The target is the Immunity MXAN-0049 protein domain-containing protein from Cystobacterineae.

Target sequence: MTVQGRYFKLYDDMSIRGRWDLRFPLFKDGGDSGSREDDDERELFDTWRFNEGRVLELERPIRLTMKPAGLALEFSEAMGTPIVHRRVVSLFERLGLQKEVQFIPVEVEGQTEPWFIFNALRIIRCIDDARCEEVLYWQPEDNRPDKVGQYRDVAGLRVDPEKIGDAHIFRPWGWKVVLIVSEYVKQAMEAEGITGIKFLEV

Starting nanobody, numbered sequentially along the chain: EVQLVESGGGLVQPGGSLRLSCAASGFTISQYFMSWVRQAPGKGLEWIGRISVRGYTEYNPSLQSLVTISRDNSKNTLYLQMNSLRAEDTATYYCARQYYGPNYFDYWGQGTTVTVSS

Predicted complex (target, then binder):
């Protein structure tokens, strides 16, 4: 019997009232606006590096702030970057999936427990353009020659399971703004009772 | 020069409705995914929803029953219809042009303030 794999966009559950709102520092040096006289010369913090499918070596610890303080969730997104509790790390270790994700320690304001950036390491060419509701490609006239052939936006995302193979956690090539998990991972996270998660089948 | 100018904000009673407008200039609004985003006092930015090039709409699930995004291509204008407003919907509302994905907007306006109060 052939069973076609099912895959889900994993994202944070914005319907939870009173949930915390986590923020990265504004600048790479860890500071916020108005904290130093030389703000105009400072390099901005780059959260896109957590979407690239590469193991990262950070020069300094990252500290996240809250505005507002609120209900901590074991999975939440800060500027589109997943922030997870150690319970998620432990789950992925028990599933044997710890090599598909780099968990980068972070400090979270007001928390004594360890928290982590969830940095997915696999990038897979899996988008099924014909089944998506709409795709928009980068064009030469957009003045991003490095992006031509990639997606500029996707609505109603659908993936081709035959292109995914054995991957359980990944981002689509050319559309790295979404995080996709297999049904196996979805069910495991649900059974563990990980708070803050939401899934949309793709 | 690309510009986005929001209007239509103001004071509204709980349970009321309001339509916000976003007049665009310097580009053709229907060639871009366009979003509405809001910021309540002392809170972070909250994405409301977007409209695609072909007119497909997507919404923040927590707001889906309260809001409708539309556009009028002949006026180069984006709209946000809000219904059944609550005090927690008090915010500054921005329209924004999506450049790449839901977290990056290359142009947005100065916003229009909506206050929901009895």
């Amino acid at each position: 019997m052939t069973v076609q794999g099912r895959y889900f966009k994993l994202y944070d559950d914005m319907s939870i009232r009173g949930r915390w709102d986590l923020r990265f520092p504004l600048f790479k040096d860890g500071g916020d606006s108005g904290s130093r006289e030389d703000d105009d010369e400072r390099e901005l913090f780059d959260t896109w590096r957590f979407n690239e499918g590469r193991v990262l070596e950070l020069e300094r610890p990252i500290r996240l702030t809250m505005k507002p303080a609120g209900l901590a969730l074991e999975f939440s997104e800060a500027m589109g970057t997943p922030i997870v509790h150690r319970r998620v790390v432990s789950l992925f270790e028990r599933l044997g999936l710890q090599k598909e994700v780099q968990f980068i320690p972070v400090e979270v304001e007001g928390q004594t427990e360890p928290w982590f950036i969830f940095n997915a390491l696999r990038i897979i060419r899996c988008i099924d353009d014909a089944r998506c509701e709409e795709v928009l490609y980068w064009q030469p006239e957009d003045n991003r020659p490095d992006k031509v052939g990639q997606y500029r936006d996707v609505a109603g995302l659908r993936v081709d399971p035959e292109k995914i193979g054995d991957a359980h956690i990944f981002r689509p090539w050319g559309w790295k703004v979404v995080l996709i998990v297999s049904e196996y991972v979805k069910q495991a996270m649900e059974a563990e009772g990980i708070t803050g998660i939401k899934f949309l089948e793709v | 020069e690309v510009q986005l100018v929001e209007s239509g904000g103001g004071l509204v009673q709980p349970g009321g409705s309001l339509r916000l407008s976003c007049a665009a200039s310097g580009f053709t609004i229907s060639q871009y995914f366009m979003s509405w985003v809001r910021q309540a006092p002392g809170k972070g930015l909250e994405w409301i929803g977007r409209i695609s090039v072909r007119g497909y709409t997507e919404y923040n699930p927590s707001l889906q029953s309260l809001v409708t995004i539309s556009r009028d291509n002949s006026k180069n204008t984006l709209y946000l219809q809000m219904n059944s407003l609550r005090a927690e919907d008090t915010a500054t509302y921005y329209c924004a042009r999506q450049y790449y994905g839901p977290n990056y907007f290359d142009y947005w306006g100065q916003g229009t303030t909506v206050t929901v109060s009895s």

All structures and outcomes here are computed predictions, and none was measured in the lab.

The first design combined Y99W and G101M in the binder's CDR3. Tyr99 lay against target Trp138 and hydrogen-bonded to Arg144, while Gly101 only grazed the target. Predicted binding was judged worse than for the starting sequence, which remained the parent, the best design so far. Trp99 lost the hydrogen bond, and Met101 reached target Trp48 and Val177 as binder Tyr100 left Trp48 and Trp175, possibly through crowding.

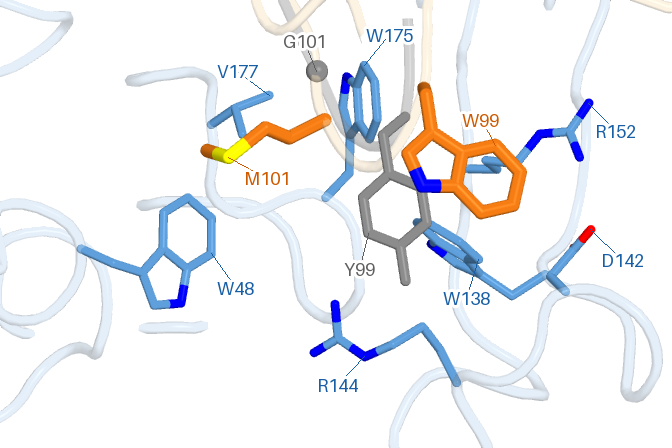
Y99W and G101M near target Trp48, Trp138 and Arg144, with old side chains in gray, new ones in orange and target residues in blue. The close-ups each come from a single predicted structure, whose polar contacts are dashed; some don't hold up in repeat predictions, and the text doesn't count them.

Next came Y99F with Y100Q. Binder Tyr100 rested against target Trp48, Trp138, Arg152, Trp175 and Val177. Applied to the parent, the pair strongly disfavored binding in the model. No reliable pose emerged, so contacts could not explain the drop.

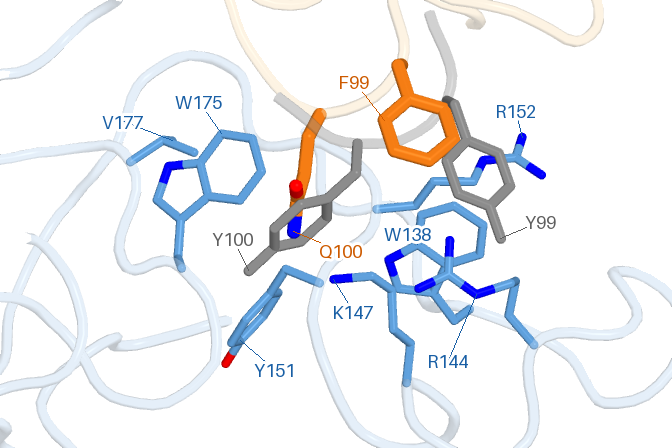
Y99F and Y100Q beside target Trp138, Arg152 and Trp175.

F33K and Y99R put positive charges in place of two rings, including CDR1's Phe33, which covered target Leu136, Asp153 and Ala155. This variant was expected to bind far less tightly than the parent. It could not be placed with confidence, though lysine seemed a poor match for that partly nonpolar patch.

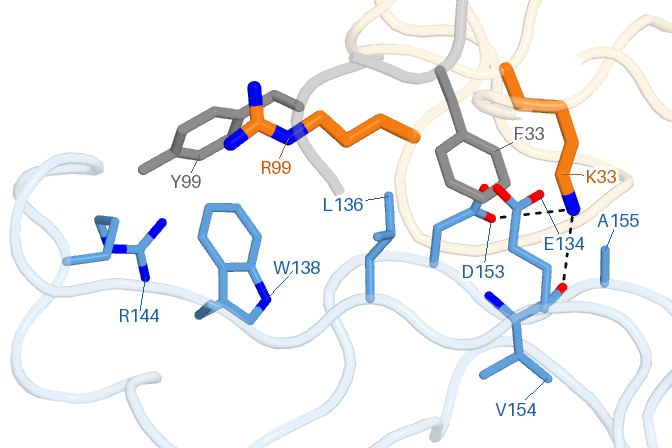
F33K and Y99R with target Leu136, Trp138 and Asp153.

F33Y was paired with Y56R, in CDR2, where the tyrosine touched target Glu133 and Ala155. In this binder, the swaps sharply reduced predicted binding. The pose was uncertain, and neither could be blamed separately.

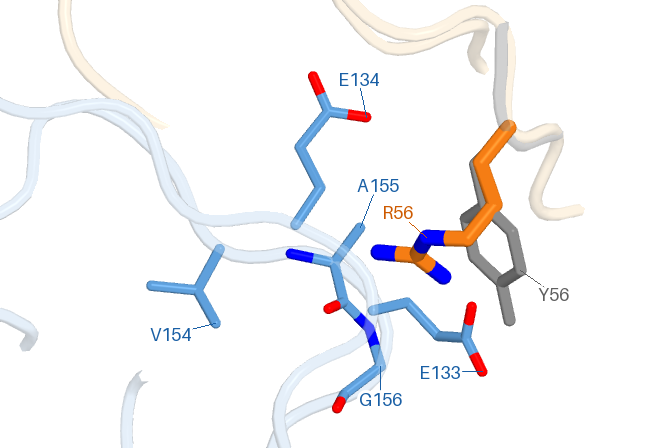
Y56R laid onto the parent's pose, near target Glu133 and Ala155.

R50K shortened a CDR2 side chain that formed a salt bridge with target Asp153 and a hydrogen bond to the Val154 backbone. In the modelled complex, it bound less favorably than the parent. Lysine kept both interactions, while binder Glu58 slipped off target Ala155 and binder Phe33 picked up Val154. These small shifts did not clearly explain the loss.

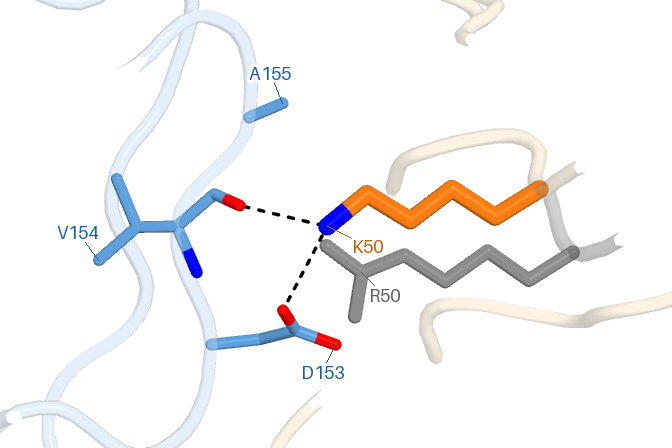
R50K beside target Asp153, Val154 and Ala155.

S52R replaced a CDR2 serine hydrogen-bonded to target Glu134. Its computed binding was judged about equal to the parent's, and it was not kept. Arg52 made a salt bridge to target Glu133 and touched Glu134 and Ala155, but binder Arg50 lost both its polar contacts and binder Tyr56 left Glu133. The gains and losses probably cancelled.

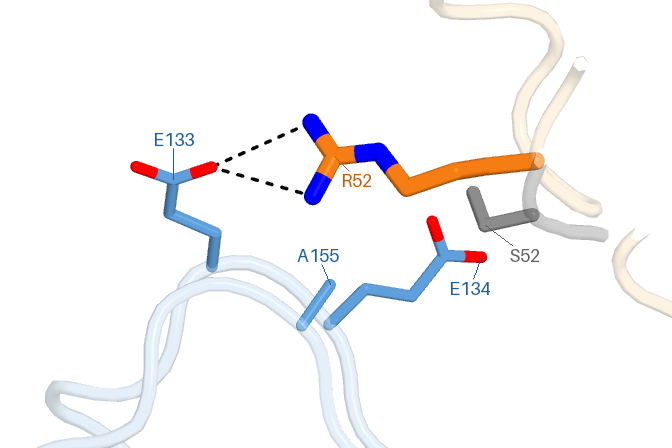
S52R with target Glu133, Glu134 and Ala155.

Y99H and G101D changed the tyrosine on target Trp138 and the glycine skimming target Arg152, Asp153, Trp175 and Val177. Together they were predicted to disfavor binding heavily. There was no trustworthy pose, although a carboxylate so near Asp153 and nonpolar side chains may have been costly.

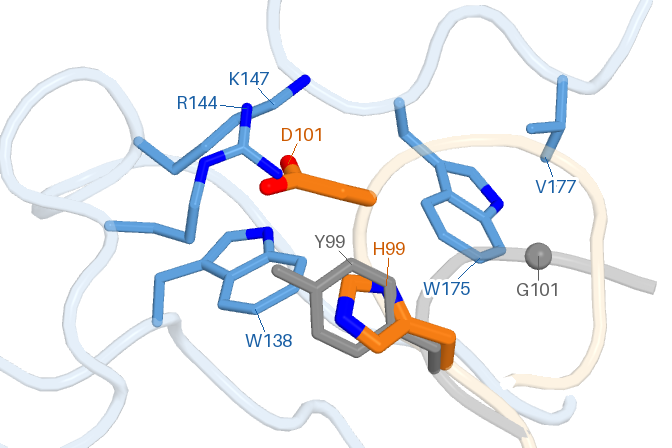
Y99H and G101D laid onto the parent's pose, near target Trp138, Trp175 and Val177.

Y100G removed the CDR3 ring that lay among the target's tryptophans, Arg152 and Val177. Taken alone, this swap was predicted to tighten binding, and it was carried into the new parent. The Gly100 backbone hydrogen-bonded to target Asp153 and to the backbone of Arg152. Binder Tyr99 switched its hydrogen bond from target Arg144 to Asp142, and Phe33 and Gln98 gained packing, though Arg50 lost its salt bridge. Glycine probably let the loop settle closer, which apparently outweighed the ring's contacts.

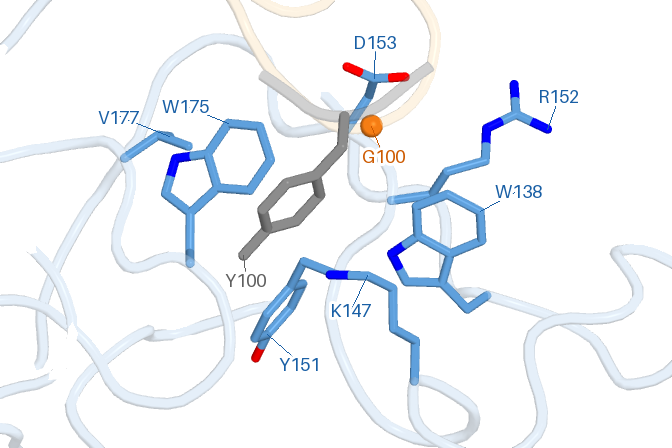
Y100G near target Trp138, Arg152 and Asp153.

F33Y was then tried with S52D. Binder Phe33 now spanned target Glu134, Leu136, Asp153, Val154 and Ala155, and Ser52 still bonded to Glu134. The pair greatly reduced modelled binding and left no dependable pose. Repulsion between Asp52 and target Glu134 was one plausible cause, and a poorly accommodated hydroxyl on Tyr33 another.

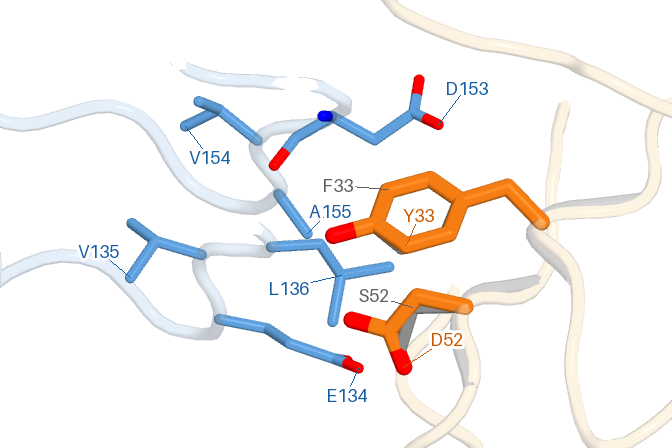
F33Y and S52D laid onto the parent's pose, by target Glu134 and Leu136.

F33V and Y99N removed the ring over target Leu136 and the ring against target Trp138, Asp142 and Arg152. In simulation, this design bound far less favorably than the parent. Its placement was unresolved, so lost packing was only a guess at the cause.

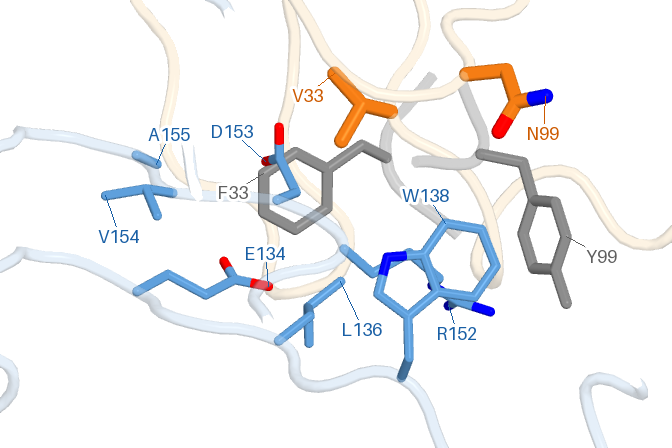
F33V and Y99N with target Leu136, Trp138 and Arg152.

R54Y came with N103L. In CDR2, Arg54 hydrogen-bonded to the backbone of target Glu133 and contacted Glu134, while CDR3's Asn103 had no lasting partner. Against the parent, predicted binding was judged worse. Tyr54 kept the packing and its backbone bond to Glu134 but lost the bond to Glu133, which may have mattered. Leu103 found nothing steady to hold.

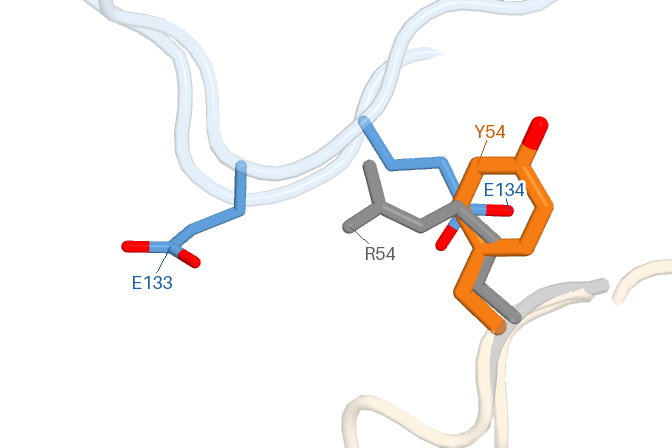
R54Y beside target Glu133 and Glu134.

S52T added a methyl group to the serine bonded to target Glu134. Applied to the parent, it was roughly neutral for computed binding and was left out. Threonine made the same hydrogen bond, suggesting that there was room for the methyl but little to gain from it.

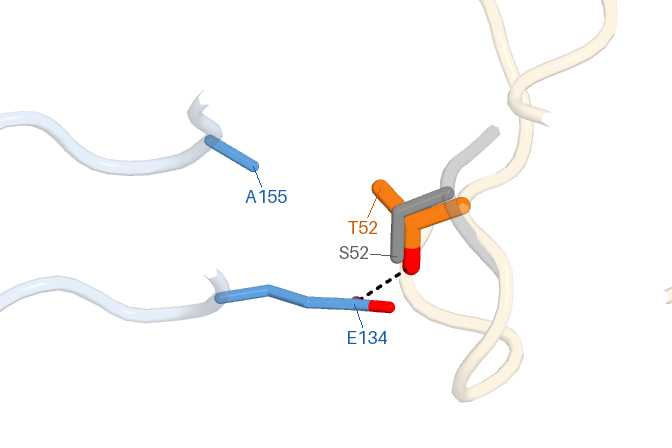
S52T near target Glu134 and Ala155.

Q31K and Q98D replaced two glutamines. Gln31 in CDR1 brushed target Arg152, and Gln98 in CDR3 touched and hydrogen-bonded to target Asp153. The prediction was that this variant would bind more tightly, and it became the parent. Lys31 bonded to Arg152 through its backbone and binder Arg50 regained its salt bridge, although binder Gly101 lost a backbone bond to Asp153. Asp98 sat near that same acid, normally an unfavorable arrangement, so the gain may have come despite it.

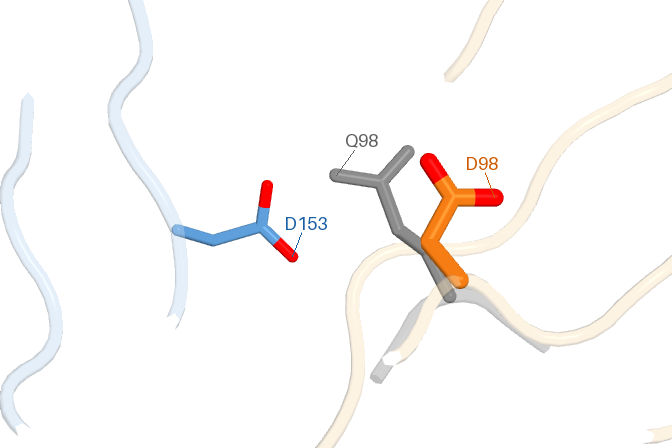
Q98D beside target Asp153.

F33N and S52N put amides in place of the ring covering target Leu136 and the hydroxyl bonded to target Glu134. In this binder, they cut predicted binding severely. No clear pose was found, but asparagine would have offered much less nonpolar surface than phenylalanine.

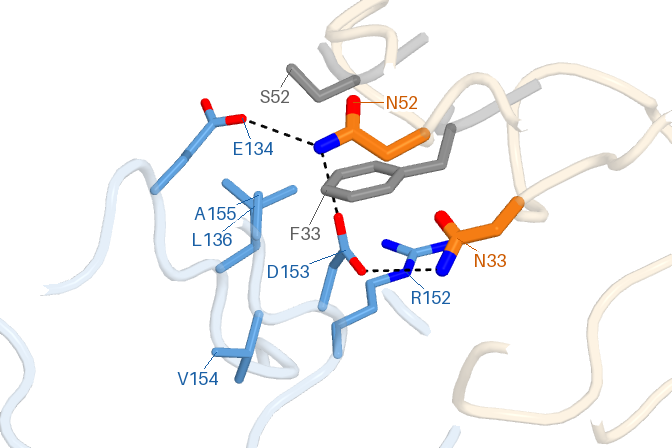
F33N and S52N with target Glu134, Leu136 and Ala155.

V53I was combined with D98F. Val53 in CDR2 touched target Leu136 and made a backbone bond to Glu134, while Asp98 neighbored target Asp153. The simulated complex was far less favorable than the parent's. Ile53 kept valine's contacts, Phe98 lay against target Asp153 and Trp175, and binder Tyr99 traded packing on Arg152 for a bond to Arg144. Added bulk may have strained the fit, but the contacts hardly accounted for so large a drop.

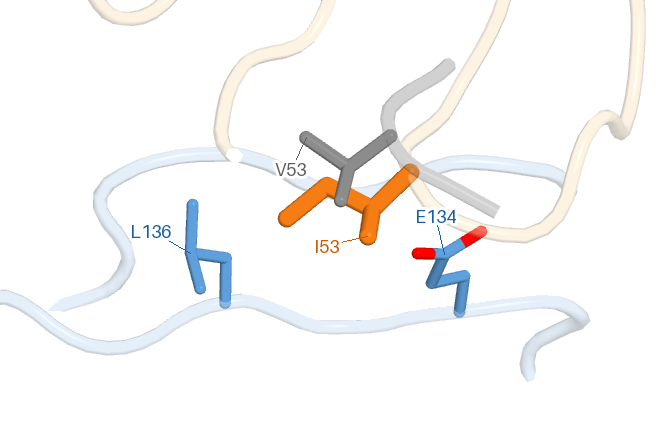
V53I beside target Glu134 and Leu136.

F33H changed only the ring lying across target Leu136 and the Asp153 to Ala155 stretch. Its computed binding was judged far worse than the parent's, with no convincing pose. This isolated position 33 and suggested that even an aromatic replacement fitted poorly when it was smaller and more polar.

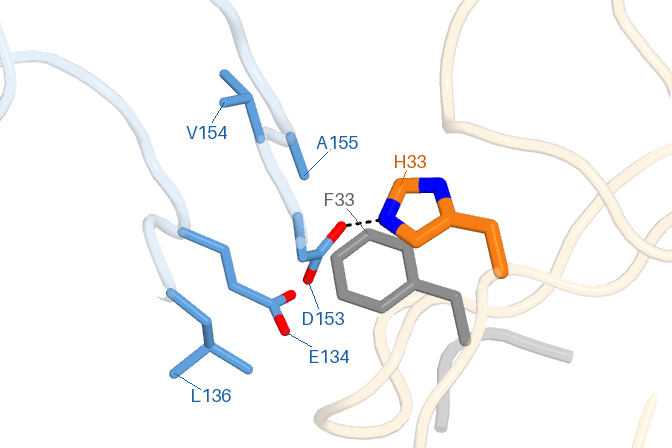
F33H near target Leu136, Asp153, Val154 and Ala155.

D98N and Y99K neutralized the acid beside target Asp153 and replaced the tyrosine on target Trp138 and Arg152. The pair was about neutral for predicted binding, so the parent stayed. Asn98 scarcely reached Asp153, while Lys99 kept both packing partners and added a salt bridge to target Asp142. Lysine's long chain apparently could stand in for the ring here.

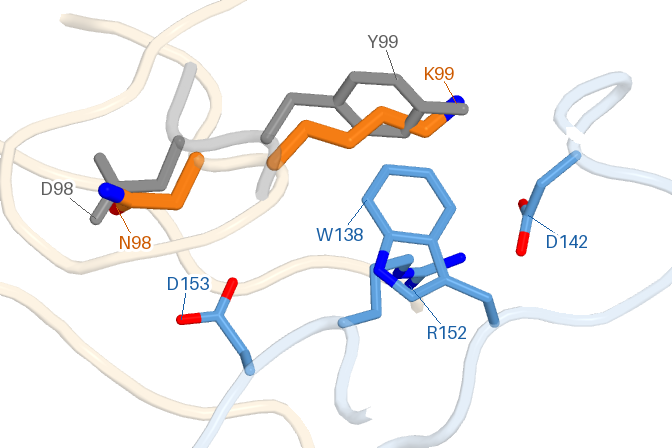
D98N and Y99K with target Trp138, Asp142, Arg152 and Asp153.

R50Y and N103Y replaced the arginine bonded to target Asp153 and Val154 and the asparagine that had no steady contact. This variant was expected to bind more tightly than the parent, and both swaps were kept. Tyr50 gave up those bonds and rested on target Ala155, and binder Glu58 lost its contacts with Ala155 and Gly156. Tyr103 settled among target Asp12, Met14, Glu77, Met79 and Gly80, hydrogen-bonding to Asp12 and the Glu77 backbone. That new patch may have outweighed the losses, though neither swap was tried alone.

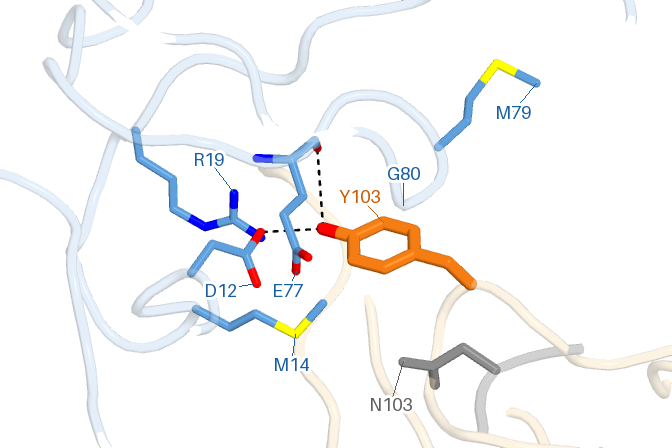
N103Y among target Asp12, Met14, Glu77 and Met79.

The best design overall carried Q31K, R50Y, Q98D, Y100G and N103Y, and its predicted binding was far better than that of the start, with a confidently modelled interface.

Final sequence: EVQLVESGGGLVQPGGSLRLSCAASGFTISKYFMSWVRQAPGKGLEWIGYISVRGYTEYNPSLQSLVTISRDNSKNTLYLQMNSLRAEDTATYYCARDYGGPYYFDYWGQGTTVTVSS

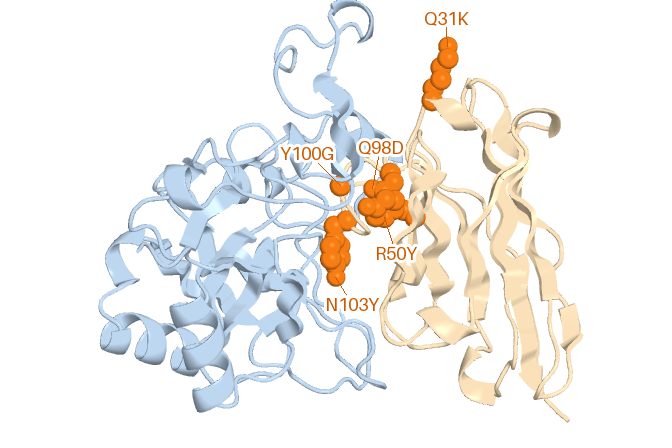
The whole final complex, with the target pale blue, the binder pale orange and side chains that differ from the start as orange spheres.

For this target, the predictions favored phenylalanine at binder position 33, over target Leu136 and Asp153 to Ala155. Every design that replaced it fared far worse, although only histidine was tried alone. In CDR2 they favored holding target Glu134 with a small hydroxyl at 52, either serine or threonine, and with the backbones of Val53 and Arg54. In CDR3 they favored glycine at 100 and a side chain at 99 able to lie along target Trp138 and Arg152, either tyrosine or, alongside Asn98, lysine. Binder Tyr104, never varied, covered target Trp48. Lys31 with Asp98, and Tyr50 with a Tyr103 reaching the target's Asp12 and Met79 patch, were supported only as pairs.

The predictions argued against polar or smaller residues at 33 and against exchanging Arg50 for lysine. Less certainly, since these swaps had partners, they also disfavored an acid at 52, methionine or aspartate at 101, and added bulk at 53 and 98 together.